Biochemist: Our target is a cysteine hydrolase from an unclassified Corynebacterium: MCTESLEHQAIQEMNGVDALVVIDVQEWIVSLDLFPVTGQKLAHKIENMVEKWRELYPNKPVVWIAFLRADGSDGGLDGRAGLSIRKADDEALLIKYGISAFQGTRLHHYLSEHDVRSFITVGIATDYAIAATALDAIQHGYQVWVPADGCVATSAYAHKKTLEKLSERGVCTKPYGLTVSPNNT

The starting design is a 69-residue minibinder: MEEEEFRRRARRILAVLRERSPEAYREEREHIERGLRSPKNSDLRRYIAANSLARLREYVSDEEWRRFQ

Modelled complex:
Amino acid sequence: MCTESLEHQAIQEMNGVDALVVIDVQEWIVSLDLFPVTGQKLAHKIENMVEKWRELYPNKPVVWIAFLRADGSDGGLDGRAGLSIRKADDEALLIKYGISAFQGTRLHHYLSEHDVRSFITVGIATDYAIAATALDAIQHGYQVWVPADGCVATSAYAHKKTLEKLSERGVCTKPYGLTVSPNNT
Amino acid sequence: MEEEEFRRRARRILAVLRERSPEAYREEREHIERGLRSPKNSDLRRYIAANSLARLREYVSDEEWRRFQ
């Protein structure tokens, strides 16, 4: 499944998945003390992934998830809780107030409407929203890829431990590895 | 979020998790300790507190949830 060439495998696996789900990549969350790389570095990598996805797979949906607090203490979508990567007009934005992107949202309905059976999910945090969403997705019958280098956690240990737990549950956690940026080659 | 408020909320949540799921309790204790050791950014405490409350939701009834709020 995850084999020889990371570039070849990442390109092949993108072709084999139906949607890209970007979770909680928001200004105030990106600024948190996150691991194993900074939220800013992760957001930049995700931005490159999304741009490449739009170029190669214009008919496969990109879904953006934003975590908001009901009391507005996060500044809302017009403030610090706004997305830190540009969402295209034809891409969905779903709001969640809990951990899982499925909890209290139309994510399952949206993915079903688009005939999604498998998806890549990236974002923040490995040990919270990413894990909860991936486990809910398995429960719904989705195949899920959580790239190990596509998320960051509240600690380096939590990042590693959580990915191991997800892998044991059947989530692919192979690193994405590839970017269009020369800095990674 | 101020440390005293964070500790108060965490204590209530951890008490329920300890009773309902030792694994969830251990995981959330680790997150709580992370929030306490992050003096640079009180937003991490807010992030952790919000997620801890959402985890608690998985282990309580609708009635218990209303009382906890």

How does it sit?

Structural biologist: Every structure and outcome here is computed, not measured. On binder helix 3, Y47 nestles among target W28, I29, L32, A125, Y128 and T154. On helix 2, E28 and H31 hydrogen-bond to target Y128, while E23 and E27 pair with target K165.

Biochemist: The first trial edits the binder with R46L+N51F+S52P. N51 rests against target Y128, S52 grazes it, and R46 grazes target R69. What happens?

Structural biologist: Predicted affinity falls sharply, with no reliable placement. Proline may disrupt helix 3, though its effect is not isolated.

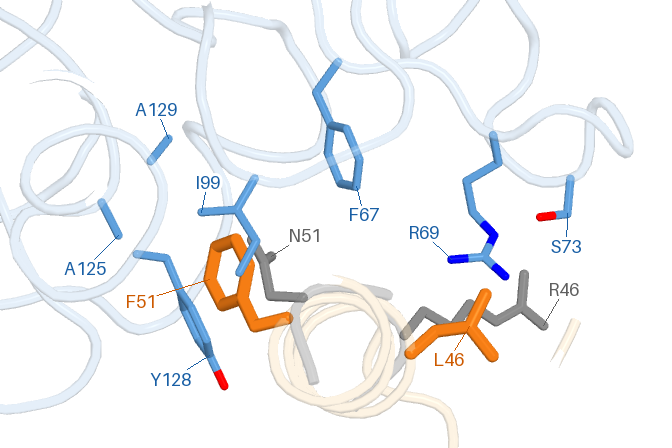
N51F+R46L overlaid on the earlier pose, with old side chains gray, new ones orange, and target residues including R69 and Y128 blue. Throughout, dashed lines are the polar contacts of just the one model drawn; the text counts only contacts that most of the models share.

Biochemist: And A50L+R55L+Q69R? A50 touches target F67, R55 skims target I99, D127 and Y128, and Q69 has no steady partner.

Structural biologist: The modelled interface improves, making this the running best. L50 meets target W28, F67 and R69, L55 lies against target I99, and N51 gains target F67. Binder R69 remains unengaged, so better hydrophobic packing by the leucines is the likely reason.

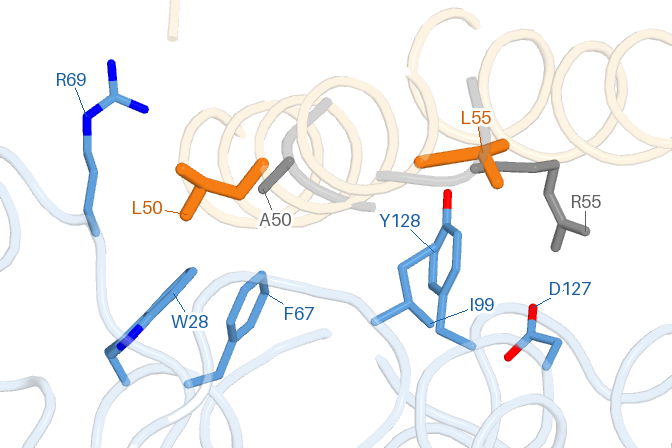
A50L+R55L beside target W28, F67, R69 and I99.

Biochemist: From there, G35V+R46S+L50A+L55D? It replaces both leucines, the unengaged G35, and R46, now against target W28.

Structural biologist: The calculation strongly disfavors it and finds no dependable pose. Shrinking one leucine and putting charge beside target I99 probably undo that packing.

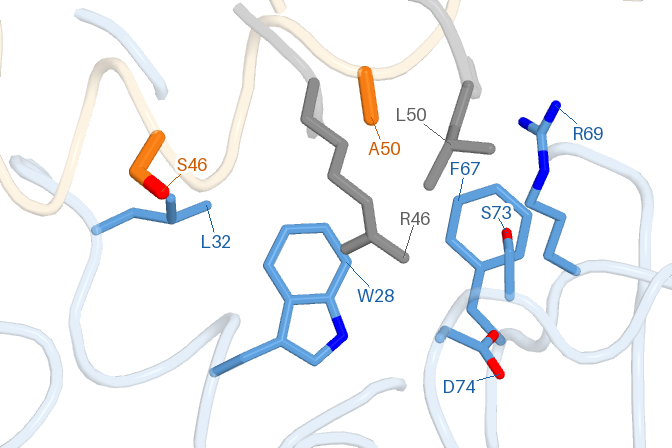
L50A+R46S overlaid on the earlier pose near target W28 and F67.

Biochemist: What about R46K+Y47R+N51S+A54M? R46 touches target W28, Y47 fills its hydrophobic niche, N51 meets target F67 and Y128, and A54 target G98.

Structural biologist: Predicted affinity falls steeply, and the placement is uncertain. Charged arginine plausibly suits that niche poorly.

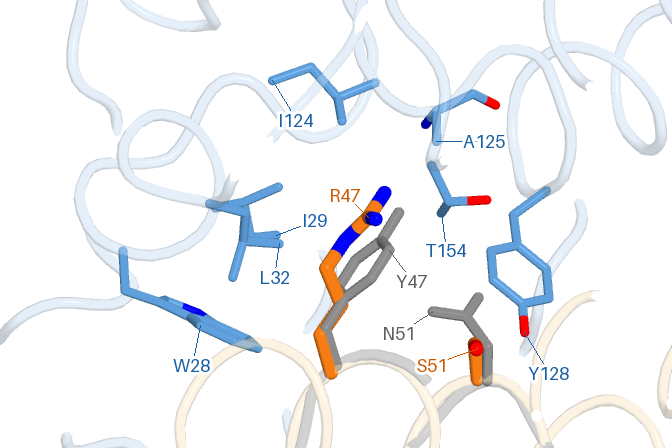
Y47R+N51S overlaid on the earlier pose near target W28, L32 and Y128.

Biochemist: And H31M+R46M+L50M+N51K? H31 hydrogen-bonds to target D127 and Y128; the others cover target W28, F67, R69 and Y128.

Structural biologist: The modelled interface deteriorates greatly. All the replacements make contact, but M31 lacks histidine's hydrogen bonds, and Y47 loses its bond to target A125's backbone. Packing apparently cannot replace those polar links.

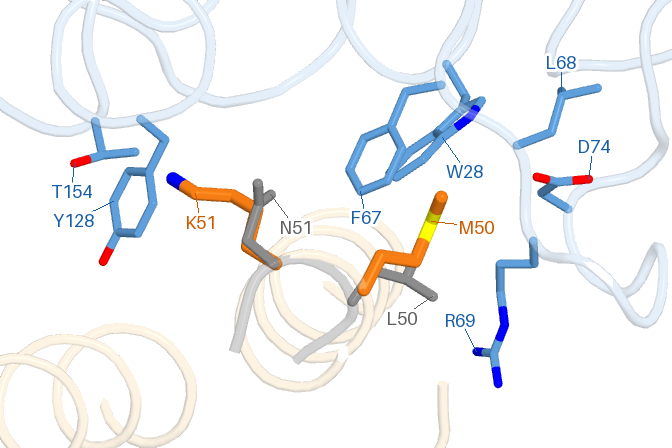
L50M+N51K beside target W28, F67 and Y128.

Biochemist: How does E28D+R34K+E58D fare? E28 bonds to target Y128, R34 to target D33 and T154, and E58 touches target Q103.

Structural biologist: It is heavily disfavored by the calculation, without a trustworthy pose. Every charge is preserved, suggesting that reach and shape matter.

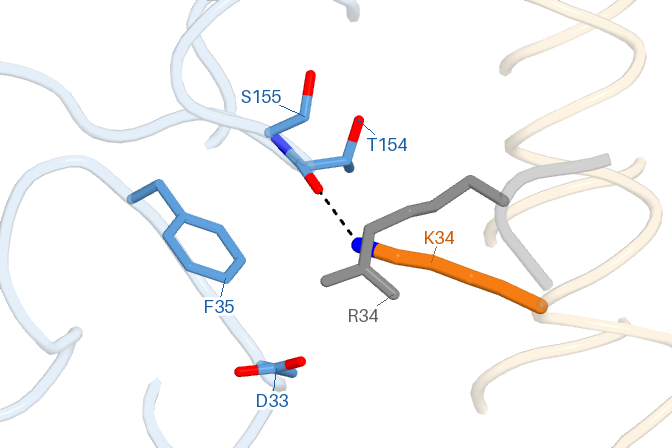
R34K beside target D33 and T154.

Biochemist: And R34D+D43Y+I48F+L55F? R34 pairs with target D33 and D43 with target R80; I48 grazes target Y128, and L55 touches target I99.

Structural biologist: Predicted affinity falls far, with no clear docking. Aspartate may repel target D33, and the aromatics may crowd the interface.

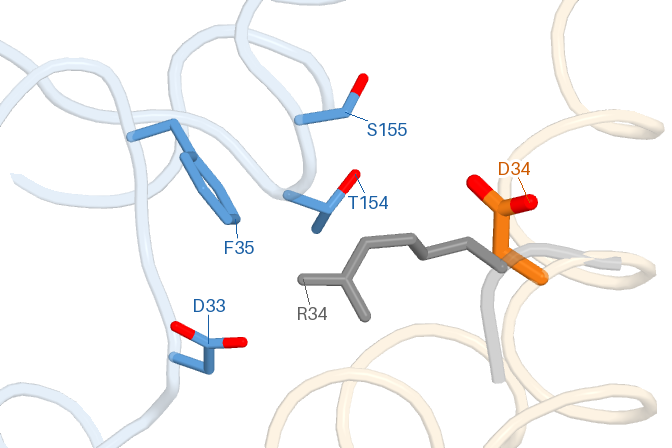
R34D overlaid on the earlier pose near target D33 and T154.

Biochemist: What of D43N+R46T+I48V+E58G? The old residues meet target R80, W28, Y128 (faintly) and Q103, respectively.

Structural biologist: The modelled interface deteriorates markedly. N43 loses the salt bridge, T46 and V48 only brush the target, and G58 disengages. The losses probably add up.

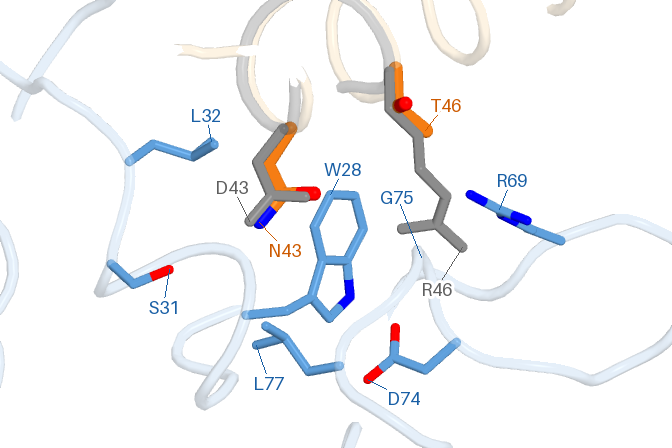
D43N+R46T beside target W28, L32 and R69.

Biochemist: And E28Q+H31N+D43E? E28 and H31 bond to target Y128, H31 also to target D127, and D43 to target R80.

Structural biologist: The calculation strongly disfavors it. Both Q28 and N31 still bond to target Y128, but N31 trades target D127 for T154, and E43 loses the bridge. Similar chemistry seemingly misses the original geometry.

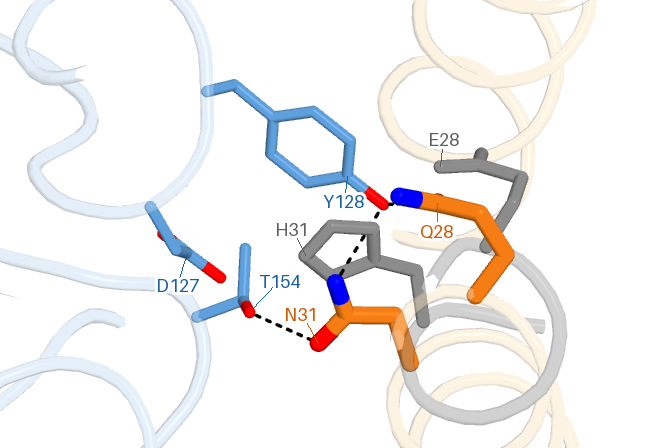
H31N+E28Q beside target D127, Y128 and T154.

Biochemist: How about E28R+D43N+Y47F+N51Q? D43 pairs with target R80, and the others surround target Y128.

Structural biologist: Predicted affinity falls sharply, leaving no credible pose. Phenylalanine lacks the hydroxyl to bond with target A125's backbone, but reversing E28's charge could matter as much.

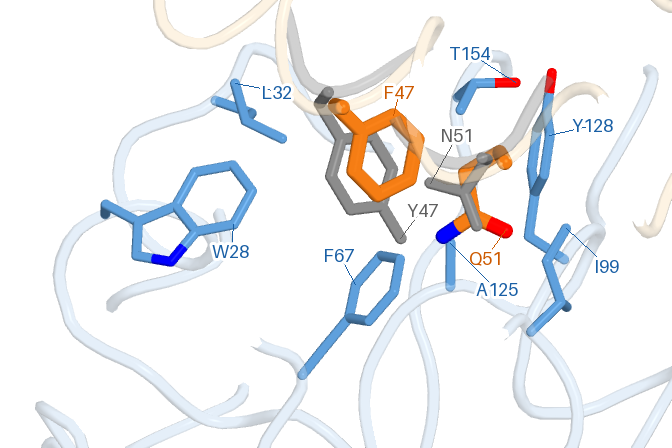
Y47F+N51Q beside target F67, A125 and Y128.

Biochemist: And R34Q+D43E+L55R+E58K? R34 holds target D33 and T154; the others meet target R80, I99 and Q103, respectively.

Structural biologist: The modelled interface deteriorates severely. E43 and R55 keep their partners, but Q34 only skims the surface and K58 disengages. Losing the salt bridge to target D33 may contribute, although binder N41 gains a hydrogen bond there.

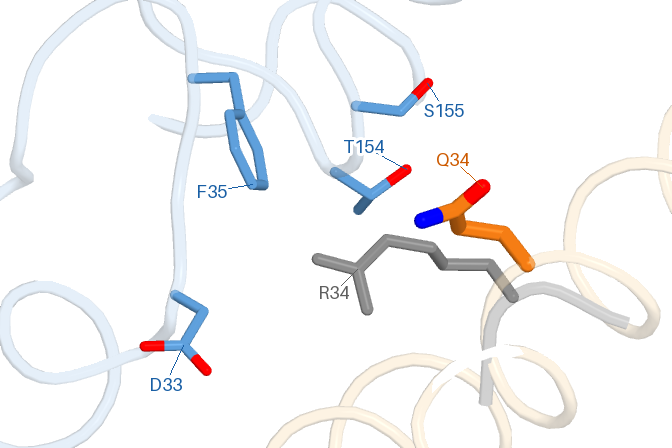
R34Q beside target D33, T154 and S155.

Biochemist: What about R34A+L44K+R46A+S61T? R34 holds target D33 and T154, L44 grazes target L32, R46 touches target W28, and S61 has no steady partner.

Structural biologist: Predicted affinity rises, and this becomes the running best. K44 forms a salt bridge with target D33 and bonds to the backbones of target D33 and T154, apparently taking over R34's role. Binder S38 also bonds to that aspartate. A34 still touches target T154, A46 grazes target R69, and T61 stays unengaged.

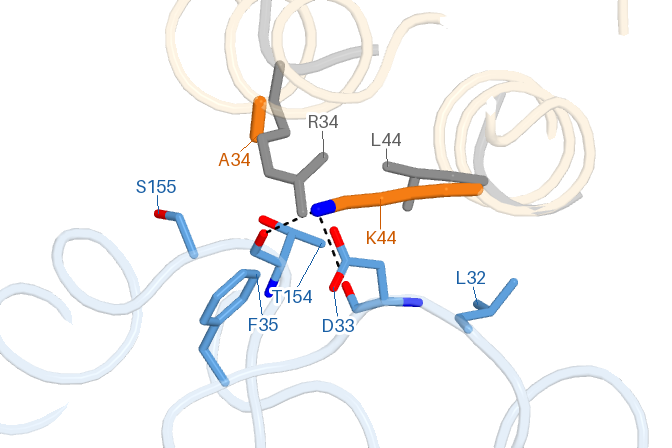
R34A+L44K beside target L32, D33 and T154.

Biochemist: On that design, E23K+E27S+E30D+D43E? E27 pairs with target K165 and E30 touches target Y157. E23 grazes target R169, and D43 now just skims target W28 and L32.

Structural biologist: It is strongly disfavored by the calculation. E43 gains a bridge to target R80, but K23 and S27 lack partners and D30 loosens. Helix 2 probably benefits from negative charge facing target K165 and R169.

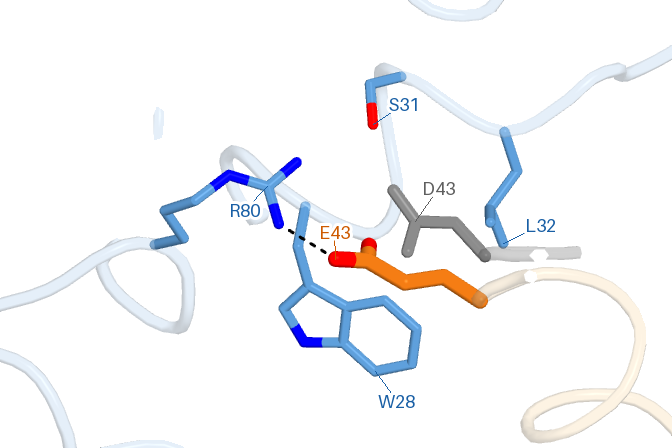
D43E beside target W28 and R80.

Biochemist: And E27M+S38M+K44Y+A46S? E27 pairs with target K165, S38 and K44 bond to target D33, and A46 grazes target R69.

Structural biologist: The modelled interface deteriorates. M38 lies against target D33 and F35, Y44 keeps the backbone bond to target T154, and S46 still grazes. The salt bridges from binder positions 27 and 44 vanish, a likely cost.

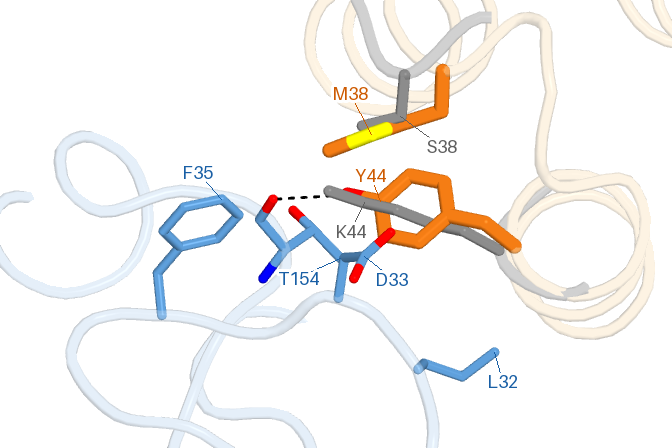
K44Y+S38M beside target D33, F35 and T154.

Biochemist: How does E27Q+K44Q+Y47K+I48L fare? E27 and K44 make those bridges, Y47 occupies its niche, and I48 brushes target Y128 and T154.

Structural biologist: Predicted affinity falls steeply, with no reliable placement. Neutralizing both bridges while putting lysine in a hydrophobic site is a plausible cause.

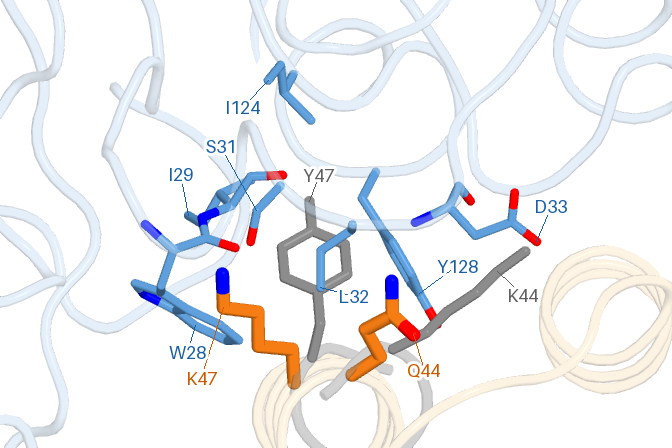
Y47K+K44Q overlaid on the earlier pose near target W28, D33 and Y128.

Biochemist: And E23R+I48Q+L55F? E23 grazes target R169, I48 brushes target Y128 and T154, and L55 touches target I99.

Structural biologist: The calculation heavily disfavors it. With no dependable pose, contacts cannot explain why, though phenylalanine may be too bulky at binder position 55.

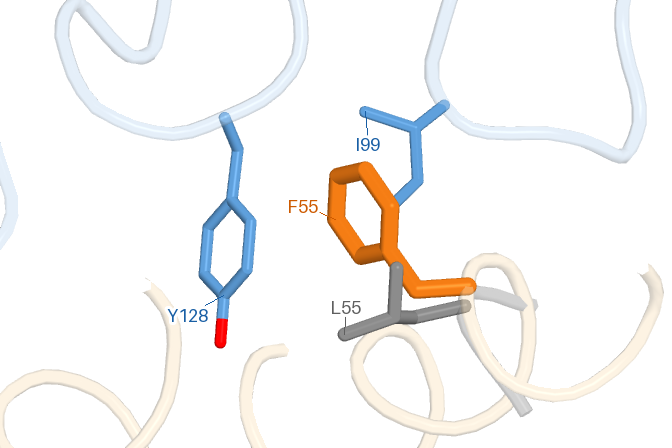
L55F overlaid on the earlier pose near target I99 and Y128.

Biochemist: Which design is best overall?

Structural biologist: The one carrying A50L+R55L+Q69R and R34A+L44K+R46A+S61T, with a confidently modelled interface and predicted affinity far above the start: MEEEEFRRRARRILAVLRERSPEAYREEREHIEAGLRSPKNSDKRAYIALNSLALLREYVTDEEWRRFR

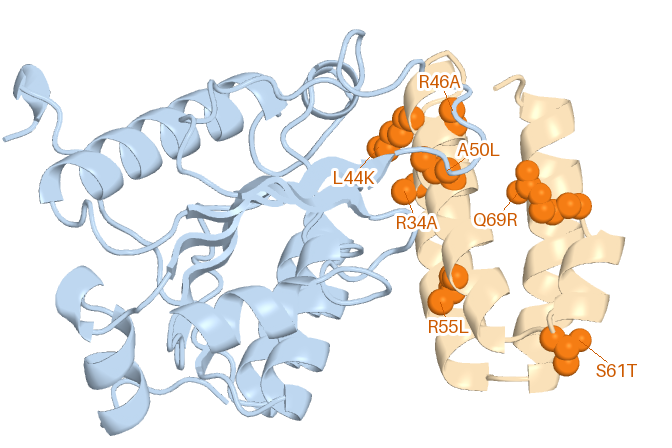
The final complex, with the target pale blue, the binder pale orange and changed side chains as orange spheres.

Biochemist: So what does this target want from a binder?

Structural biologist: The predictions favor a hydrophobic center on helix 3: tyrosine at 47 among target W28, I29, L32, A125 and Y128, leucine at 50 against target F67, and leucine at 55 against target I99. They favor polar E28, H31 and N51 around target Y128, an acid at binder position 27 for target K165, and lysine at 44, alongside a small residue at 34, for target D33 and T154.

They disfavor designs with charge at binder positions 47 or 55, phenylalanine at 55, proline within helix 3, or hydrophobic groups replacing those polar links. Because edits always come in groups, each single-position preference remains an inference.